Reasoning Through Replacements: A Nanobody on a Helix-Turn-Helix Domain

The surface in question is a stretch of helix, with loops at its ends, where greasy leucines sit among polar and positively charged side chains. It belongs to a helix-turn-helix domain-containing protein from Synechococcaceae, a member of a fold family best known for gripping DNA. The binder is a nanobody, numbered sequentially along its chain, as is the target.

Target sequence: MVAGLSCLTPERVPSPGELLRTELERRGWSQSKLALLCGVSMTTVNRVISNRRGITPRLDAVLHRVLGSEPGYWLACNQRYRRSLGVRSAG
Starting nanobody: QVQLVESGGGLVQAGGSLRLSCAASGSTSGIIALGWYRQAPGKQRDFLAVINSGGNTDYADSVKGRFTISRDNAKNTAYLQMNSLKVEDTAVYYCAAYDLGVGLKQYWGQGTQVTVSS

Modelled complex:
Amino acid sequence: MVAGLSCLTPERVPSPGELLRTELERRGWSQSKLALLCGVSMTTVNRVISNRRGITPRLDAVLHRVLGSEPGYWLACNQRYRRSLGVRSAG
Amino acid sequence: QVQLVESGGGLVQAGGSLRLSCAASGSTSGIIALGWYRQAPGKQRDFLAVINSGGNTDYADSVKGRFTISRDNAKNTAYLQMNSLKVEDTAVYYCAAYDLGVGLKQYWGQGTQVTVSS
Repeated sequence: MVAGLSCLTPERVPSPGELLRTELERRGWSQSKLALLCGVSMTTVNRVISNRRGITPRLDAVLHRVLGSEPGYWLACNQRYRRSLGVRSAG
Repeated sequence: QVQLVESGGGLVQAGGSLRLSCAASGSTSGIIALGWYRQAPGKQRDFLAVINSGGNTDYADSVKGRFTISRDNAKNTAYLQMNSLKVEDTAVYYCAAYDLGVGLKQYWGQGTQVTVSS
């Protein structure tokens, strides 16, 4: 998958949680497996998946190492998603 | 280089128990998790369980409640306690190590045979 391209679709900006869930489904990984490989809590993974927590630069770096994404991919998806939610404040 | 050596396999009657061990040696400082897989003749290698250095675990649904993974971090050794064994559990059991690196790197042991007879 080309980094960042799937989160730029013209129809709707997907959340980082949606993209991460899709990646786990593609791999056949449970959320628990992701958490243990990333060295983060199950709560952290669940909150990202449910869009209750964003992606920080630290978490992006961990996901890059575990999932093989390009550096900054998850962070960029998070930033674009948050901007799509806050468009009203720019006006 | 990481070397993984499994032990504890053998022949056991259905309903019985076995405990497998996986000792990791060599350049082990980058190992973040140890896991167990199995492969029956003519089938794909299937995930069973994984444990990280903090003790967090995950299991395949097929073995939850019957198999327990544990580890001794000082010895870089993982264990698989297998209870209530069924003939369907007959397979070669492989240890895997997950090492640091982009996309993670996996190392495999040579495997140990477990045969469950009725």

On the target, the helical part of the site offers S32, K33, L36, L37, V62, H64, R65 and V66; the loops add W29, S30, G68, S69, E70 and P71. Every structure and outcome below is computed, not measured. Because these binding effects are model predictions, experiments could tell a different story. Each variant is compared with the working design, which is the best so far and at first is the starting nanobody.

1. Q: If we introduced I32A, in CDR1 of the binder, should we expect the binder to improve?
A: No, expect a decline. The working design keeps I32. Neither version is placed reliably on the target, so contacts cannot explain the drop. Alanine does give up most of isoleucine's greasy bulk, which may matter.

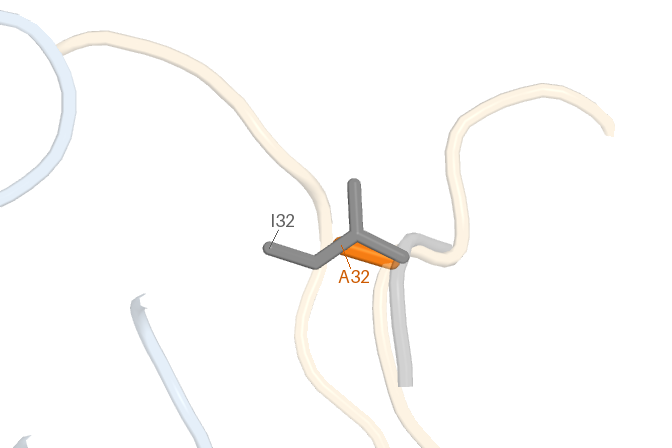
I32A in close-up, old side chain gray and new one orange, with the old binder laid onto the new pose; target residues would be blue, but none is close enough to be drawn. The close-ups each come from a single predicted structure, whose polar contacts are dashed; the description keeps to bonds found in a majority of the models.

2. Q: With respect to the target, would you kindly let me know whether the variant joining D58L (CDR2) and G101A (CDR3) is predicted to be an improvement on the working design?
A: No, roughly equal, so neither replacement is kept. The model still settles on no trustworthy placement, before or after, and the contacts offer no explanation.

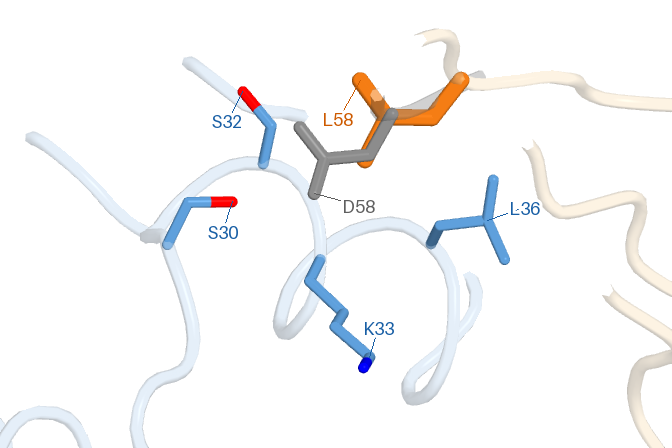
D58L in close-up, with target residues S30, S32, K33 and L36.

3. Q: Is G103R, in CDR3, likely to be harmful to binding?
A: No, likely very beneficial: the predicted gain is large, and R103 joins the working design. The glycine had no dependable contact; the arginine now lightly touches the target's R65, within a pose the model trusts. Two positive charges side by side are not an obvious attraction, so that one contact does not account for the gain.

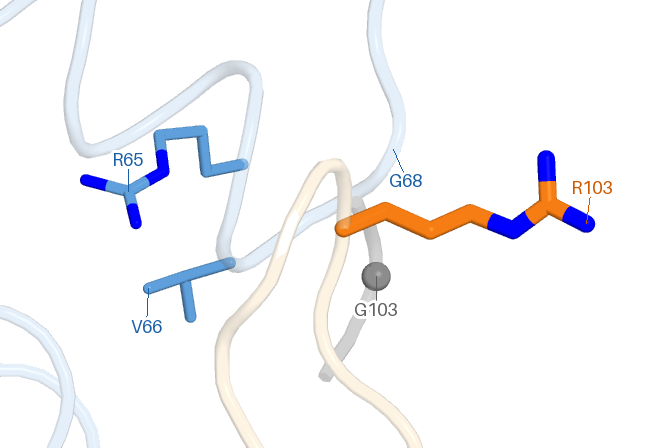
G103R in close-up, with target residues R65, V66 and G68.

4. Q: In what direction, if any, would V102Q, also in CDR3, move binding to the target?
A: No direction; it is predicted to stay put, and V102 remains. Valine only brushes the target's H64 and R65, and glutamine does the same. With so light a contact, swapping a greasy side chain for a polar one probably costs little.

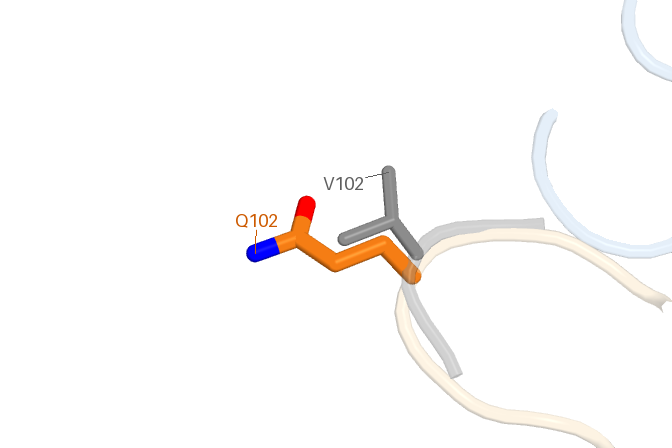
V102Q in close-up, with no target residue close enough to be drawn.

5. Q: I am working through a panel of designs and would really appreciate your view: does N56A, in CDR2, make the binder stick better to the target?
A: No, binding is expected to stay roughly where it was, and N56 remains. The asparagine grazes the target's L36, and so does the smaller alanine. The polar group removed was making no listed hydrogen bond, which fits the flat result.

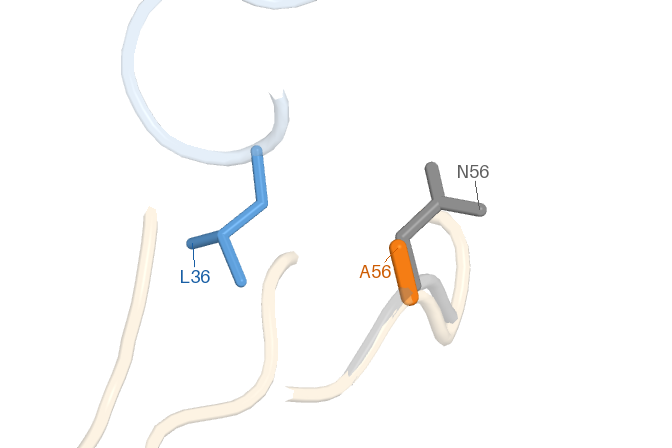
N56A in close-up, with target residue L36.

6. Q: If we introduced T57S (CDR2) with L100K and R103F (both CDR3), should we expect the binder to improve?
A: No, expect a steep decline; all three are dropped. In the working design, T57 skims the target's S32 and L36, L100 lies snugly against R65 and V66, and R103 touches R65. The variant loses any reliable pose. L100K would set a positive charge beside R65, a plausible problem, but the three replacements cannot be separated.

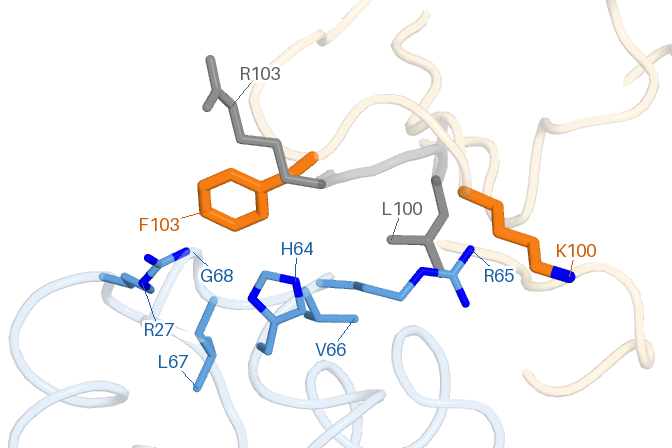
R103F and L100K in close-up, the variant laid onto the earlier design's pose, with target residues including H64, R65, V66 and G68.

7. Q: With respect to the target, would you kindly let me know whether the Y98K variant, changed in CDR3, is predicted to be an improvement on the working design?
A: No, a large step backward, so Y98 stays. The tyrosine hydrogen-bonds to the target's K33 and rests against K33 and L37. With lysine, the predicted pose falls apart. The likely reason is charge: lysine brings a second positive group to K33 and gives up the aromatic ring.

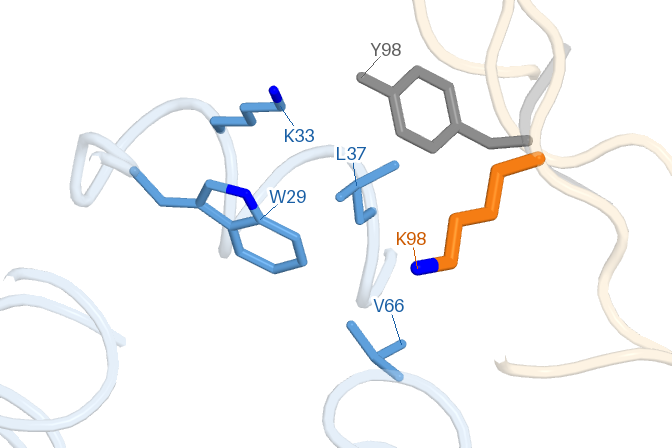
Y98K in close-up, the variant laid onto the earlier design's pose, with target residues W29, K33, L37 and V66.

8. Q: Is G101P, in CDR3, likely to be harmful to binding?
A: Yes, likely very harmful, and G101 is retained. The glycine's backbone hydrogen-bonds to the target's R65; with proline, no dependable pose remains. Proline's rigid ring restricts the backbone, which probably disturbs the loop here.

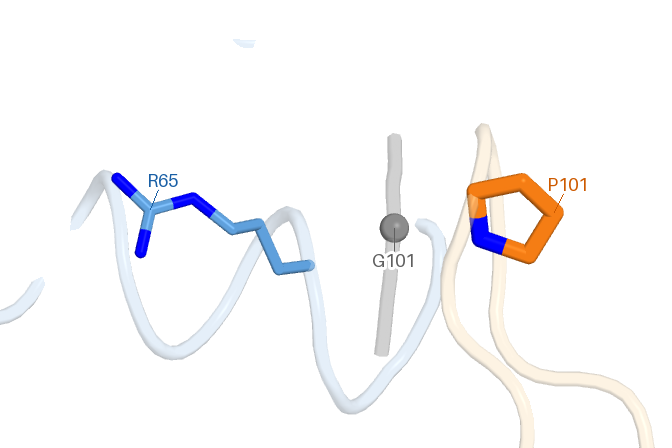
G101P in close-up, with target residue R65.

9. Q: In what direction, if any, would Y98F, L100Y and L104F, all in CDR3, move binding to the target?
A: Sharply downward, by prediction; none is adopted. Y98 bonds to the target's K33, L100 covers R65 and V66, and L104 pairs backbone to backbone with R65 while leaning on V66. All of this is lost from confident view. Y98F removes the hydroxyl from tyrosine, a possible cost, but the blame cannot be divided.

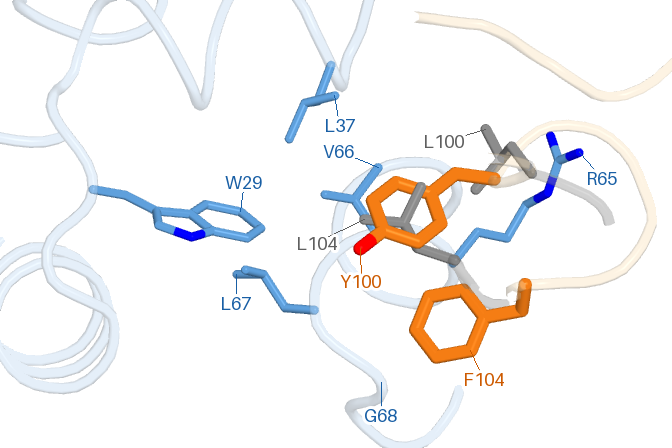
L100Y and L104F in close-up, the variant laid onto the earlier design's pose, with target residues including W29, L37, R65 and V66.

10. Q: I am working through a panel of designs and would really appreciate your view: does combining A33F (CDR1) with L100E and V102E (CDR3) make the binder stick better to the target?
A: No, it is predicted to make binding much worse, and the working design is unchanged. A33 lightly meets the target's L36 and L37, L100 nestles on R65 and V66, and V102 brushes H64 and R65. No credible pose survives. Opposite charge near R65 evidently does not rescue the variant; losing leucine's greasy contact may be part of the reason.

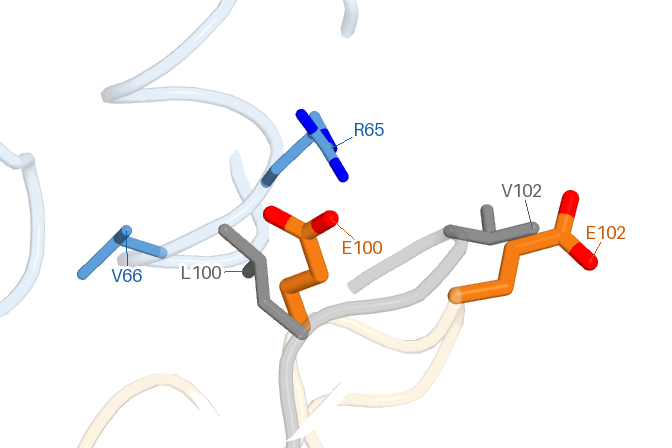
L100E and V102E in close-up, the variant laid onto the earlier design's pose, with target residues R65 and V66.

11. Q: If we introduced G54A (CDR2) and R103Y (CDR3), should we expect the binder to improve?
A: Yes, improvement is expected, and both replacements are carried forward. Position 54 has no lasting target contact before or after. At 103, arginine's light touch on the target's R65 becomes a broader contact with H64, R65 and G68. A tyrosine ring plausibly suits this mixed patch, though the pair was not tested apart.

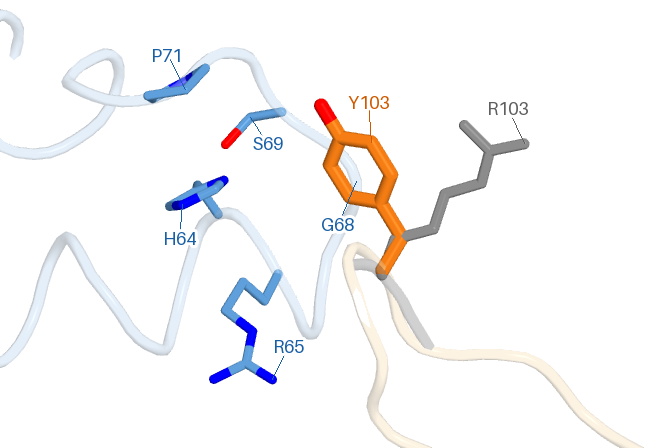
R103Y in close-up, with target residues H64, R65, G68, S69 and P71.

12. Q: With respect to the target, would you kindly let me know whether the variant with I32L (CDR1) and Y98R (CDR3) is predicted to be an improvement on the working design?
A: No, a large step backward; I32 and Y98 stay. I32 sits against the target's L37, while Y98 bonds to K33 and covers K33 and L37. The variant has no reliable pose. Arginine, like lysine in variant 7, would place positive charge by K33, although I32L may also contribute.

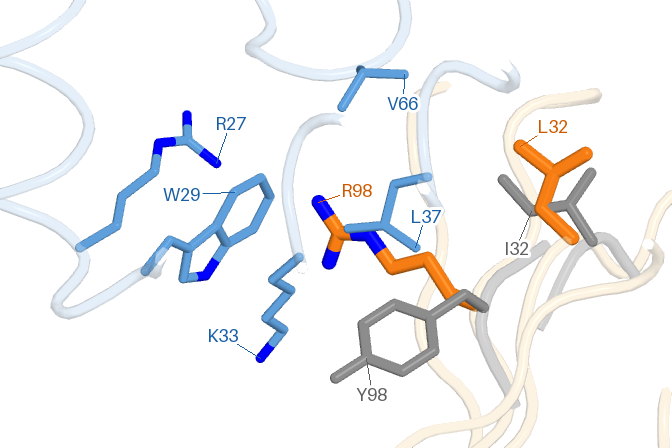
Y98R and I32L in close-up, the variant laid onto the earlier design's pose, with target residues including W29, K33 and L37.

13. Q: Is the combination of I32V (CDR1), G101K and V102G (both CDR3) likely to be harmful to binding?
A: No, likely beneficial, and all three enter the working design. V32 touches the target's L37 more lightly than isoleucine did. K101 loses the backbone hydrogen bond to R65 and only grazes it, but G102 now makes such a bond from its own backbone. Nearby, Y103's side chain gains a hydrogen bond to the backbone of S69. These new bonds may outweigh the losses; which replacement matters most is unknown.

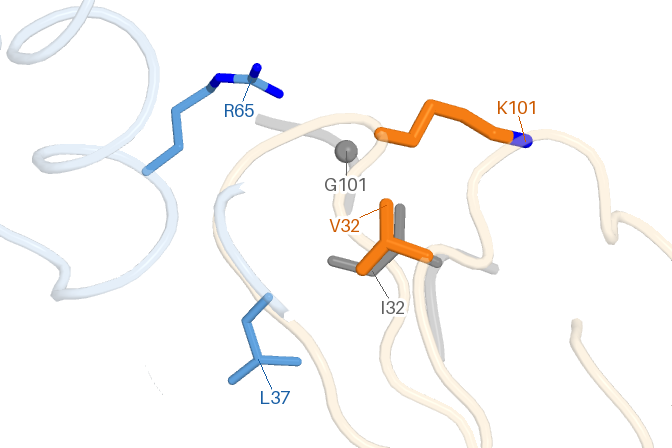
I32V and G101K in close-up, with target residues L37 and R65.

14. Q: In what direction, if any, would N56L and T57W, neighbors in CDR2, move binding to the target?
A: Far downward, by prediction, so N56 and T57 remain. Both originals only skim the target's L36. L56 gains contact with A35, L36 and M42, while W57 still just skims L36. The pose shifts: N52 and A54 pick up new contacts around A35 and V40, but Y37 loses its bond to K33, and D58 loses its bond to S30 and its contact with S32. Added greasy surface seemingly does not repay those polar losses.

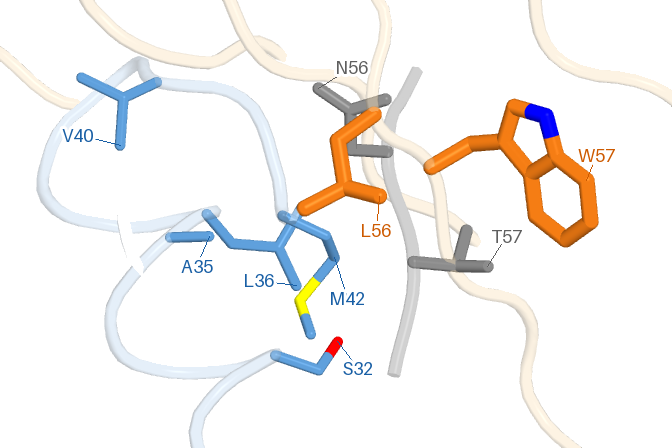
N56L and T57W in close-up, with target residues S32, A35, L36, V40 and M42.

15. Q: I am working through a panel of designs and would really appreciate your view: does T57Y, in CDR2, make the binder stick better to the target?
A: No, binding is predicted to stay roughly where it was, and T57 remains. Threonine and tyrosine alike make only slight contact with the target's L36. The larger ring finds little extra to hold, which fits the level result.

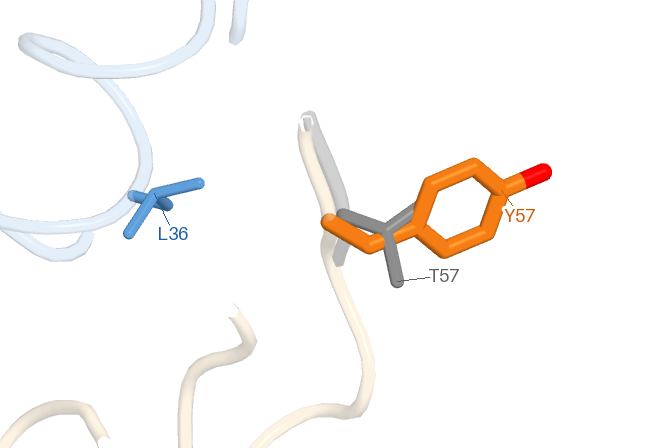
T57Y in close-up, with target residue L36.

16. Q: If we introduced Y103W, in CDR3, should we expect the binder to improve?
A: No, expect a steep decline; Y103 stays. The tyrosine covers the target's H64, R65 and G68 and hydrogen-bonds to the backbone of S69. Tryptophan still meets H64, G68 and S69, but loses that bond and the R65 contact as the pose shifts. It is bulkier and lacks tyrosine's hydroxyl, a likely reason.

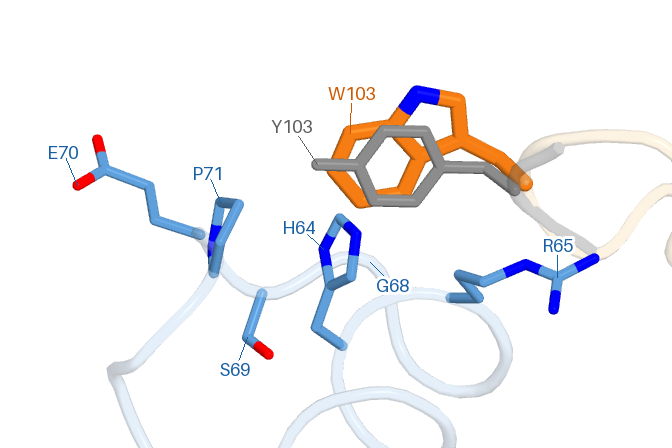
Y103W in close-up, with target residues including H64, R65, G68 and S69.

17. Q: With respect to the target, would you kindly let me know whether the variant with T57D (CDR2), Y103V and L104D (both CDR3) is predicted to be an improvement on the working design?
A: No, a large step backward, and nothing is kept. T57 contributes little, but Y103 holds the H64 to S69 patch, and L104 sits against the target's W29 and V66 while its backbone pairs with that of R65. The variant has no trustworthy pose. A charged aspartate is a poor match for W29 and V66, though the shares of blame stay unknown.

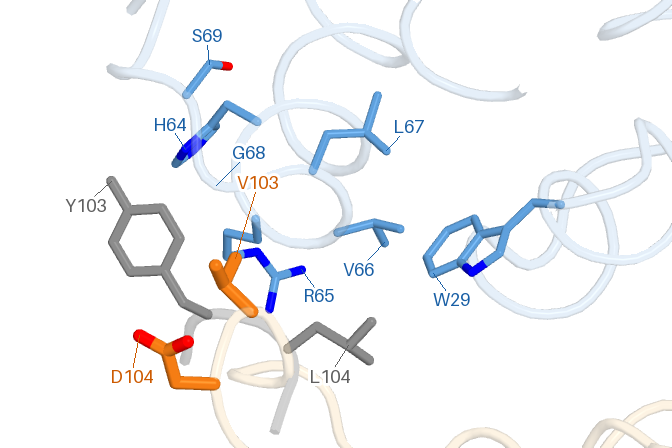
Y103V and L104D in close-up, the variant laid onto the earlier design's pose, with target residues including W29, H64, R65, V66 and S69.

18. Q: Is pairing A33Y (CDR1) with L100W (CDR3) likely to be harmful to binding?
A: Yes, likely very harmful, so A33 and L100 stay. A33 lightly touches the target's L36 and L37; L100 bonds to R65 through its backbone and covers R65 and V66. The variant yields no dependable pose. Both new side chains are much larger, so crowding is plausible, but neither was tried alone.

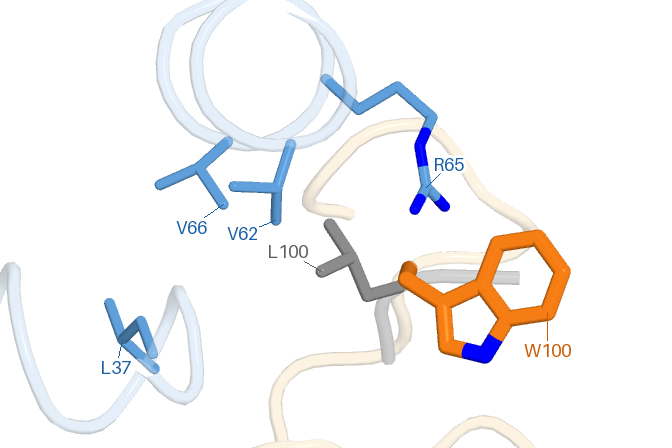
L100W in close-up, the variant laid onto the earlier design's pose, with target residues L37, V62, R65 and V66.

The best design overall is the one adopted at variant 13. It carries I32V, G54A, G101K, V102G and, by way of arginine, G103Y, and it is predicted to be far better than the starting nanobody, with a confident interface.

Final design: QVQLVESGGGLVQAGGSLRLSCAASGSTSGIVALGWYRQAPGKQRDFLAVINSAGNTDYADSVKGRFTISRDNAKNTAYLQMNSLKVEDTAVYYCAAYDLKGYLKQYWGQGTQVTVSS

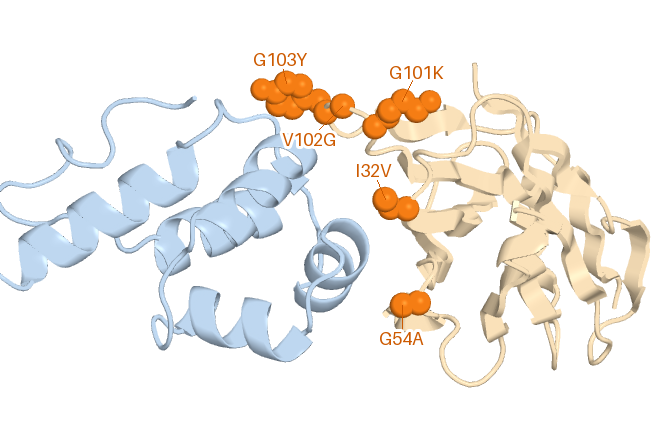
The whole final complex, target pale blue and binder pale orange, with the side chains that differ from the start as orange spheres.

What does this target want from a binder? The predictions favor a CDR3 that does most of the work. Position 98 wants tyrosine, to bond to the target's K33 and cover L37; positive charge there is best avoided. Positions 100 and 104 appear to want leucine against V66, with W29 also in reach of 104. Every replacement at either failed, though always in company. Position 103 favors tyrosine, whose ring and hydroxyl serve the H64 to S69 patch; tryptophan is disfavored. Near R65, the backbone matters: glycine at 102 works well, and proline at 101 should be avoided.

CDR2 and the framework add support. V50 and N52 meet L36, D58 bonds to S30, and Y37 bonds to K33, but none of these was tested by replacement in a confidently placed design. Positions 56 and 57 tolerate single changes, yet bulky greasy side chains at both together are disfavored. In CDR1, a modest greasy residue at 32 and a small one at 33 look safest, with the doubt that combined replacements leave.